A binding site made of short strands and proline-rich loops poses a mixed chemical problem. Exposed backbone groups and polar side chains need hydrogen-bond partners to replace the water they lose, while proline and aromatic rings need close nonpolar cover. Here an antibody Fv faced such a site on a peptidase inhibitor of family I36 from Lentzea, possibly one domain of a larger protein. All the structures and outcomes described were computed, and none was measured in an experiment.

Target sequence: MNANTARALTAAGMLLAATAVGMIDTSSNTASAITPQRCGFYALNPAQGEKTGGYVHCGNSFILIKYHWSTGSTGTSCIEPWGSRPFFRDGPHRIVNAYYVTTPPNLTGPPGNQRCSVGQPRV

Starting antibody: VH: QVQLVQSGGEVKKPGASVKVSCKASGYNILDYLLSWVRQAPGQGLEWMGWINSFLLLVNYEQKFQGRVTMTTDTSTGTAYMELRSLTSDDTAVYYCARGLGPVFNTRTQNIMAVWGQGTTVTVSS VL: DIQLTQSPDSLAVSLGERATINCKSSQSLYHSAWKINALAWYQQKPGQPPKLLIYWGSTRHSGVPDRFSGSGSGTDFTLTISSLQAEDVAVYYCQQLNPMSMTFGGGTKVDIK

The two are predicted to dock like this:
Amino acid sequence: MNANTARALTAAGMLLAATAVGMIDTSSNTASAITPQRCGFYALNPAQGEKTGGYVHCGNSFILIKYHWSTGSTGTSCIEPWGSRPFFRDGPHRIVNAYYVTTPPNLTGPPGNQRCSVGQPRV
Amino acid sequence: QVQLVQSGGEVKKPGASVKVSCKASGYNILDYLLSWVRQAPGQGLEWMGWINSFLLLVNYEQKFQGRVTMTTDTSTGTAYMELRSLTSDDTAVYYCARGLGPVFNTRTQNIMAVWGQGTTVTVSS
Amino acid sequence: DIQLTQSPDSLAVSLGERATINCKSSQSLYHSAWKINALAWYQQKPGQPPKLLIYWGSTRHSGVPDRFSGSGSGTDFTLTISSLQAEDVAVYYCQQLNPMSMTFGGGTKVDIK
Repeated sequence: MNANTARALTAAGMLLAATAVGMIDTSSNTASAITPQRCGFYALNPAQGEKTGGYVHCGNSFILIKYHWSTGSTGTSCIEPWGSRPFFRDGPHRIVNAYYVTTPPNLTGPPGNQRCSVGQPRV
Repeated sequence: QVQLVQSGGEVKKPGASVKVSCKASGYNILDYLLSWVRQAPGQGLEWMGWINSFLLLVNYEQKFQGRVTMTTDTSTGTAYMELRSLTSDDTAVYYCARGLGPVFNTRTQNIMAVWGQGTTVTVSS
Repeated sequence: DIQLTQSPDSLAVSLGERATINCKSSQSLYHSAWKINALAWYQQKPGQPPKLLIYWGSTRHSGVPDRFSGSGSGTDFTLTISSLQAEDVAVYYCQQLNPMSMTFGGGTKVDIK
């Protein structure tokens, strides 16, 4: 995992949730029906443990996405080129939509080795 | 030692299905992208798709959409590629290949660094 | 949809001489955010799986001899074997690394003259 991915995962708590999901995995085949040739938001139905969906970025630039919780709360996340973000449930609540926005994400690091900053603009 | 060991060769009739296994050892199959590539006799390499077991995503090359299913069994560390409705054009050696870096390293996750030995599938009437 | 065209289809090179293999992409593979090209090169000897040689257009994979080098940028890429050895008889493939469709070039067969 590179520094951009590690920082983004730590800041979003994704690394902890990822390990928890891996620990509860069954021995059955579970990867049916999802094709990442479809860029953008996807939902897992049914959910796979804590994982409820994600966002697939199919471009070669850093982007900002806006995501919506089923409660109506919103947030933003920076995604590196060709990156993805998994979404995890919070109790009965899940992320129900996410999409690219034109607001640039905050980046850190030198040219040629930039990464997503911890703090991102609200939109 | 990171290693991918594939199932043995198979002979199939047209219309049948084949399911090739790829046993990963020396790493957690959840952490790395796994691609499938085939090569017909005397022909070049053809990318079939990849599976990301951490994100529960698959990506199939367009010509295989509807005929291919890629799965993993994380408890045994084994990946599978099933190809249905076989024709003689599906006669090939089938390879699995693991990424150079883990799935959150987008710079290296899709570079095919570790290859299985190949599985020959022959489709004949 | 990114298409790769390799040239030549085959070549014969005397031992110790330079072999040059070209790969042309229908779209730029340059990745400005990381200043890399999303292209890899593979060697395949008869009866063996492919072996990674070069990634990011010019980065040599560990254990690959120094006589192998990758160059080029954008749409035009070259694999050079500076002093061909007998063990380099193989087919060489370029691959573009867009995760949506990771297509290979058609291959270039290299033989000893």

Residues are numbered sequentially along each chain, without a standard antibody scheme. Antibody residues are labelled heavy or light, and the rest belong to the target. Each variant was built on the template, the best design up to that point, and compared with it.

## Variant 1: light K35D

Light K35, in CDR-L1, rested against target G112. Replacing it with aspartate shortened the side chain and reversed its charge. The modelled interaction got much weaker, and the change was dropped.

No reliable bound arrangement emerged, so the cause could only be inferred. A carboxylate is costly to strip of water, and this one may also have been repelled by target E80, which the neighbouring light W34 touched.

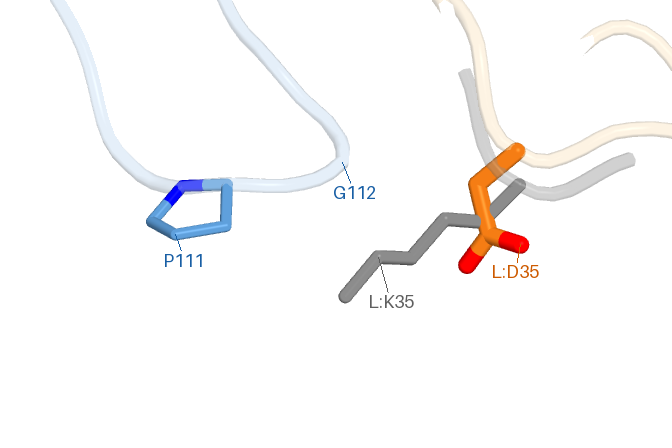
Light K35D laid onto the earlier pose near target P111 and G112, with the old side chain gray, the new one orange and target residues blue, as in the other close-ups. In every panel, a dashed line is a polar contact in that particular model; the discussion ignores those that don't recur across predictions.

## Variant 2: heavy L33A

Heavy L33, in CDR-H1, had no consistent contact with the target. With alanine in its place, the antibody was expected to be a weaker binder, and the template stayed as it was.

The variant could not be placed on the target with confidence. No lost contact explained this, although the leucine may have braced the binding loops from within the antibody.

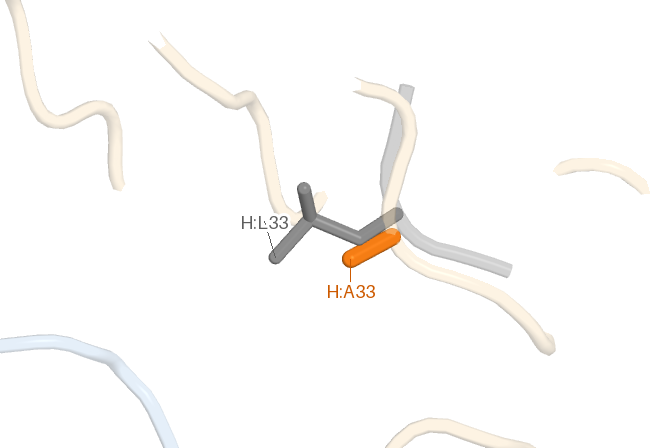
Heavy L33A, with no target residue near enough to be drawn.

## Variant 3: heavy L55N

Heavy L55, in CDR-H2, made a hydrogen bond from its backbone to target Y42 and laid its side chain on P86. The change to asparagine, similar in size but polar, greatly reduced predicted binding. Leucine was retained.

Again there was no dependable pose to inspect. A proline ring offers a hydrocarbon surface with nothing to satisfy an amide, which suggested that this position needed a nonpolar side chain.

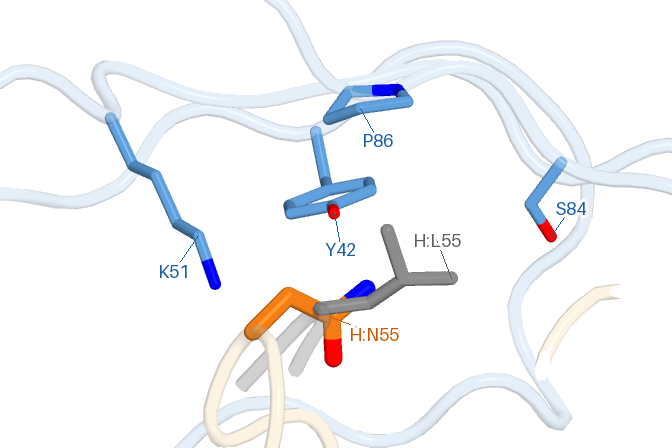
Heavy L55N laid onto the earlier pose, beside target Y42, K51, S84 and P86.

## Variant 4: heavy W50Y

Heavy W50, at the base of CDR-H2, made no steady contact with the target and was exchanged for tyrosine. Predicted binding improved, and this variant became the template.

Heavy Y50 formed a hydrogen bond to target Q37. The pose shifted, and light W34 gained a hydrogen bond to the backbone of Q114. Tyrosine probably suited the position because it kept an aromatic ring while presenting a hydroxyl that could pair with the glutamine amide.

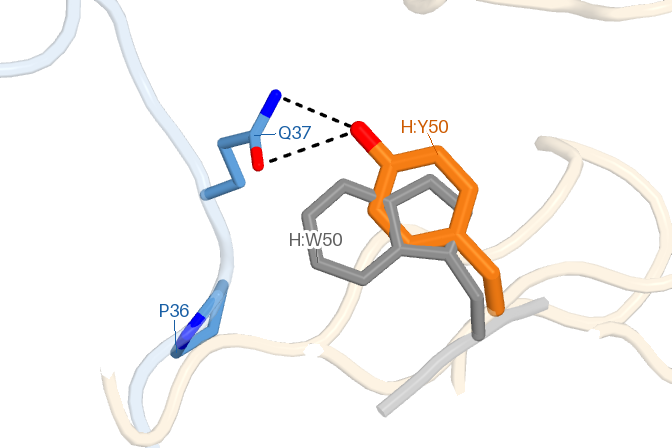
Heavy W50Y beside target P36 and Q37.

## Variant 5: heavy F54L

Heavy F54 in CDR-H2 covered target P86, and its backbone was hydrogen-bonded to K51. Leucine kept the nonpolar character but removed the ring. The result was a weaker modelled interaction, so the change was not kept.

The bond to K51 survived, but the packing on P86 did not. Heavy Y50 gained packing on Q37, while light W34 lost its bond to Q114. Aromatic faces stack well on proline, and leucine apparently lacked the reach or flat shape to do the same job.

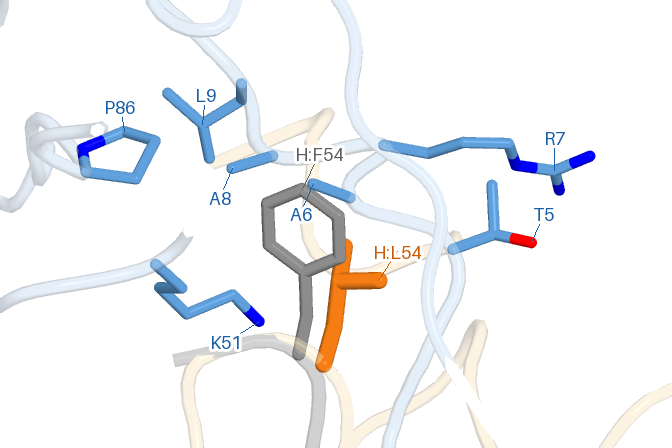
Heavy F54L with target K51, P86 and the stretch from T5 to L9.

## Variant 6: heavy S53Y

Heavy S53, also in CDR-H2, only grazed target K51. Substituting the much larger tyrosine left predicted binding essentially unchanged, and the template kept its serine.

The new ring packed on target I34, while the bond from light W34 to Q114 disappeared. Gain and loss may have cancelled, or both may have mattered little. The position had room for bulk but showed no benefit from it.

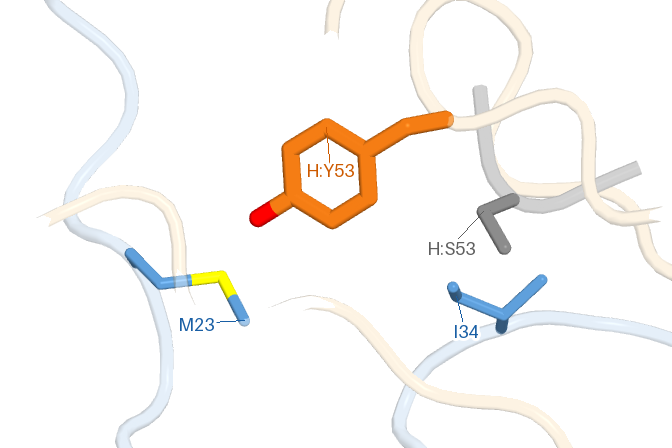
Heavy S53Y near target M23 and I34.

## Variant 7: heavy L56F + light M100Y

Heavy L56 packed on target L44 and Q48 and shared a backbone-to-backbone hydrogen bond with T35. Light M100, in CDR-L3, lay against W82. With both changed to aromatic residues, the antibody was expected to be a far weaker binder. Neither change was carried forward.

No trustworthy pose was found. A rigid ring might have crowded either spot, but because the changes came together, neither could be singled out.

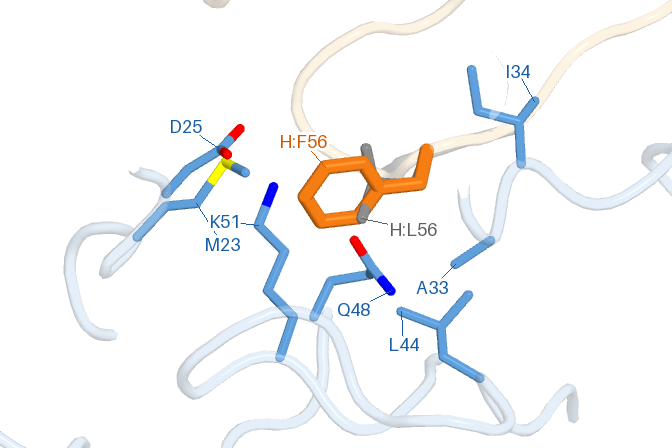
Heavy L56F laid onto the earlier pose, among target residues including I34, L44, Q48 and K51.

## Variant 8: light K35I

Light K35, still resting on target G112, was changed to the branched, nonpolar isoleucine. The modelled interaction got weaker, and lysine stayed.

Light I35 packed on both P111 and G112, and heavy F54 gained packing on K51, while light W34 lost its bond to Q114. The contacts did not clearly account for the outcome. A purely hydrocarbon side chain may have been poorly suited to a loop with exposed backbone groups.

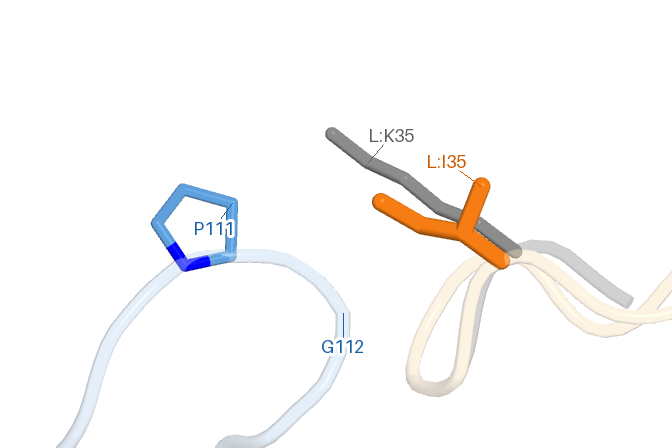
Light K35I against target P111 and G112.

## Variant 9: heavy L30A + heavy L55F

Heavy L30, in CDR-H1, had no stable target contact, whereas heavy L55 packed on P86 and bonded through its backbone to Y42. Together, alanine at the first position and phenylalanine at the second improved predicted binding. Both entered the template.

Heavy F55 kept the bond to Y42 and spread across the target strand at S84, R85 and P86, while heavy A30 made no steady contact. Elsewhere, heavy T106 lost its packing on E80, and light W34 lost both its packing on F62 and its bond to Q114. Broader nonpolar cover of the strand was a plausible explanation, consistent with the asparagine result, but neither change was tested alone.

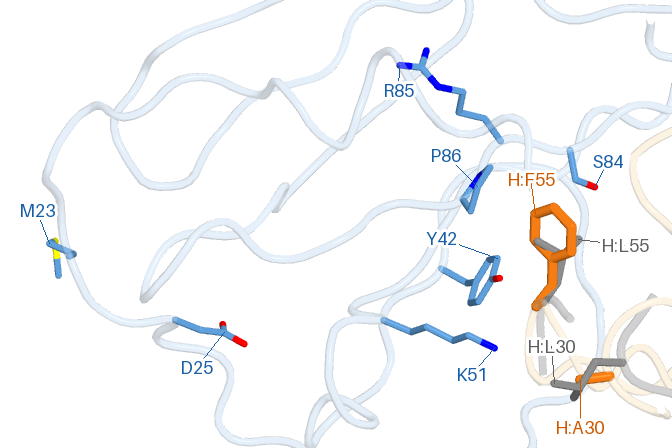
Heavy L30A + heavy L55F, with target residues including Y42, K51, S84, R85 and P86.

## Variant 10: heavy Y50W

Heavy Y50, hydrogen-bonded to target Q37, was returned to tryptophan. Predicted binding fell sharply, and tyrosine remained in the template.

The pose shifted, and heavy W50 packed on Q37 without the hydrogen bond. Tyrosine had now been favoured over tryptophan in two backgrounds, supporting the inference that this glutamine needed a well-placed polar partner.

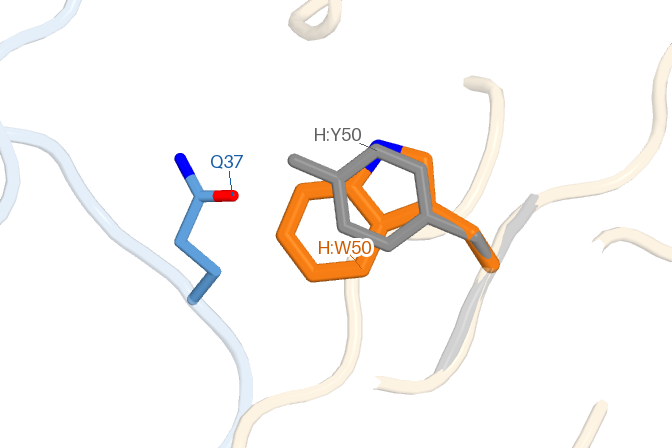
Heavy Y50W beside target Q37, with the old binder laid onto the new pose.

## Variant 11: heavy T106K + light M100I

Heavy T106, in CDR-H3, brushed the target loop from E80 to G83, and light M100 packed on C39, C58 and W82. Lysine and isoleucine, respectively, gave a much weaker modelled interaction. Both were discarded.

The antibody took a different pose, with heavy K106 bonded to the backbone of R89 and light I100 packed on G91. The long, charged lysine or the branched isoleucine may have been incompatible with the original fit, but their effects could not be separated.

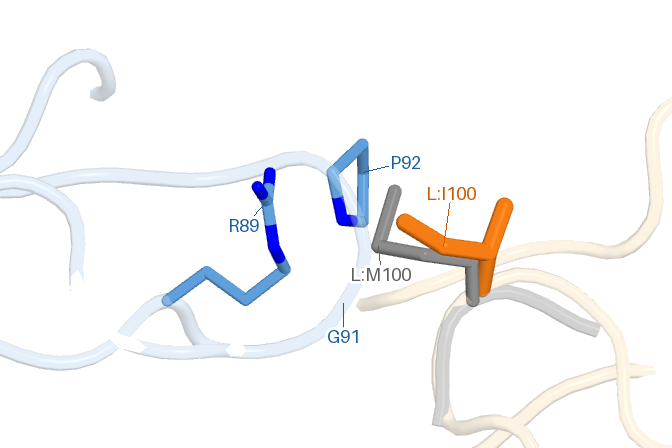
Light M100I near target R89, G91 and P92, with the old binder laid onto the new pose.

## Variant 12: light K35R

Arginine replaced light K35 at its contact with target G112, preserving the positive charge. Predicted binding stayed about the same, so the template was not altered.

Light R35 packed on P111 and G112, and heavy T106 gained a hydrogen bond to the backbone of P81. The two long, basic side chains appeared interchangeable here.

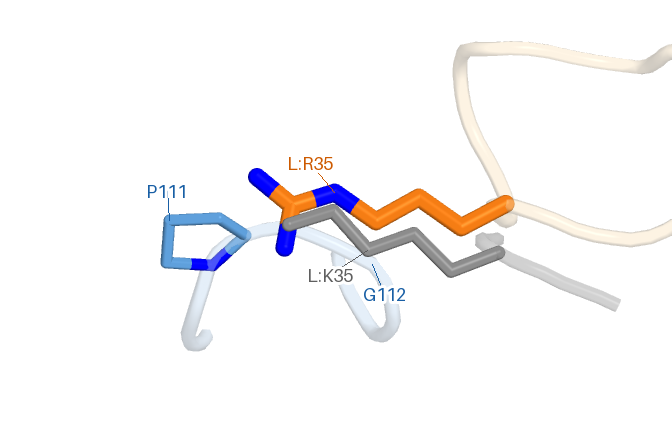
Light K35R against target P111 and G112.

## Variant 13: heavy T106S

Heavy T106 still made only glancing contact with target E80, P81, W82 and G83. Serine removed its methyl group and kept its hydroxyl. This variant was expected to be a stronger binder and became the template.

Heavy S106 hydrogen-bonded to the backbone of P81, the pose shifted, and light H31 gained packing on W82. Threonine had made the same bond in some earlier models, so the likely advantage was an easier fit against the loop without the methyl group.

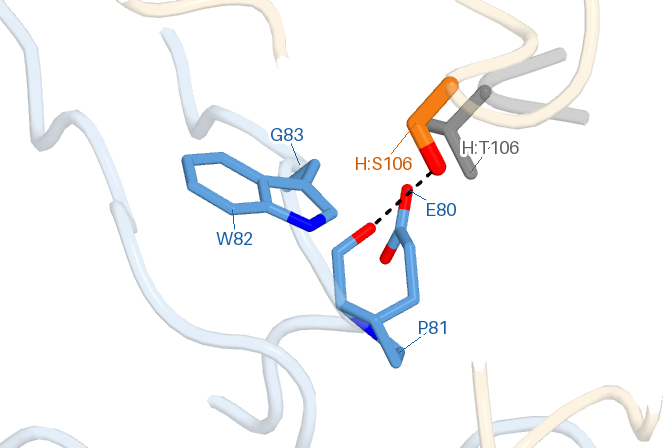
Heavy T106S beside target E80, P81, W82 and G83.

## Variant 14: light K35T

Light K35, now packed on target P111 and G112, was replaced by the short, neutral threonine. The modelled interaction was about as strong as before, and lysine was retained.

Light T35 packed on G112 and hydrogen-bonded to its backbone. A positive charge therefore seemed dispensable. Taken together, the changes here suggested a preference for side chains that could donate a hydrogen bond, which isoleucine and charged aspartate could not.

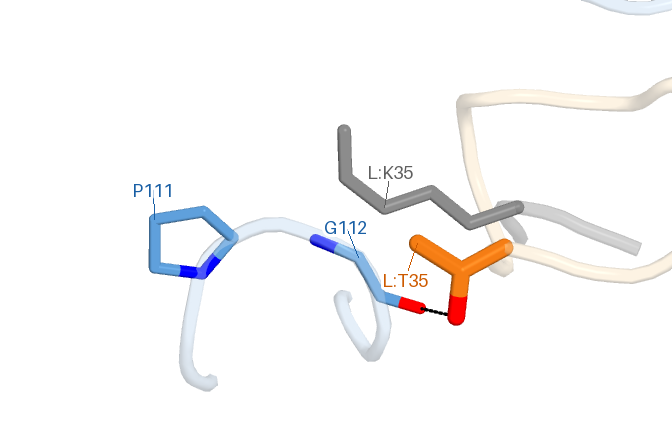
Light K35T against target P111 and G112.

## The resulting design

The best design was variant 13, which carried heavy L30A + W50Y + L55F + T106S and the original light chain. It was expected to be a far stronger binder than the starting antibody, although its predicted interface was only moderately confident.

Final antibody: VH: QVQLVQSGGEVKKPGASVKVSCKASGYNIADYLLSWVRQAPGQGLEWMGYINSFFLLVNYEQKFQGRVTMTTDTSTGTAYMELRSLTSDDTAVYYCARGLGPVFNSRTQNIMAVWGQGTTVTVSS VL: DIQLTQSPDSLAVSLGERATINCKSSQSLYHSAWKINALAWYQQKPGQPPKLLIYWGSTRHSGVPDRFSGSGSGTDFTLTISSLQAEDVAVYYCQQLNPMSMTFGGGTKVDIK

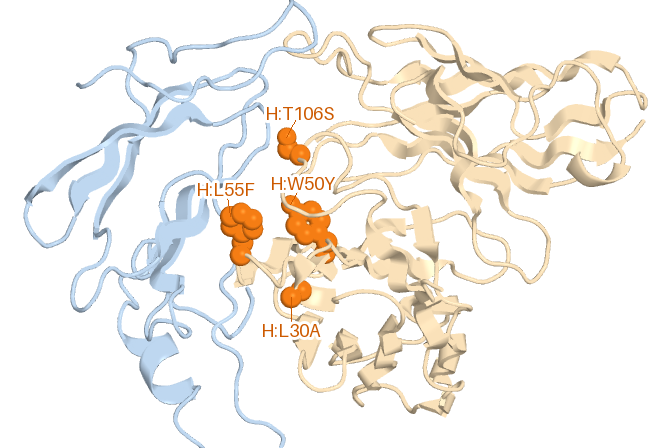
The whole final complex, with the target pale blue, the antibody pale orange and the side chains that differ from the start shown as orange spheres.

## What the predictions favoured

CDR-H2 carried much of the modelled interface. Its backbone bonded to target T35, Q37, Y42 and K51, while heavy L56, L57 and V58 supplied nonpolar packing. The predictions favoured tyrosine at heavy 50 as a partner for Q37, and phenylalanines at heavy 54 and 55 over P86 and its strand, the latter adopted together with heavy L30A.

At the loop bearing target P81 and W82, they favoured a small hydroxyl side chain at heavy 106, with light H31, W34, N98 and P99 packing on that loop. Heavy R107 bonded to N113 and light M100 touched C58. Light 35, beside P111 and G112, accepted lysine, arginine or threonine.

The changes to avoid, on these predictions, were aspartate or isoleucine at light 35, tryptophan at heavy 50, leucine at heavy 54, asparagine at heavy 55 and alanine at heavy 33, despite its lack of steady target contact. Heavy L56F + light M100Y and heavy T106K + light M100I were disfavoured as pairs. Overall, the modelled site called for aromatic cover over P86 and well-fitted hydrogen-bond partners for Q37 and the exposed loop backbone.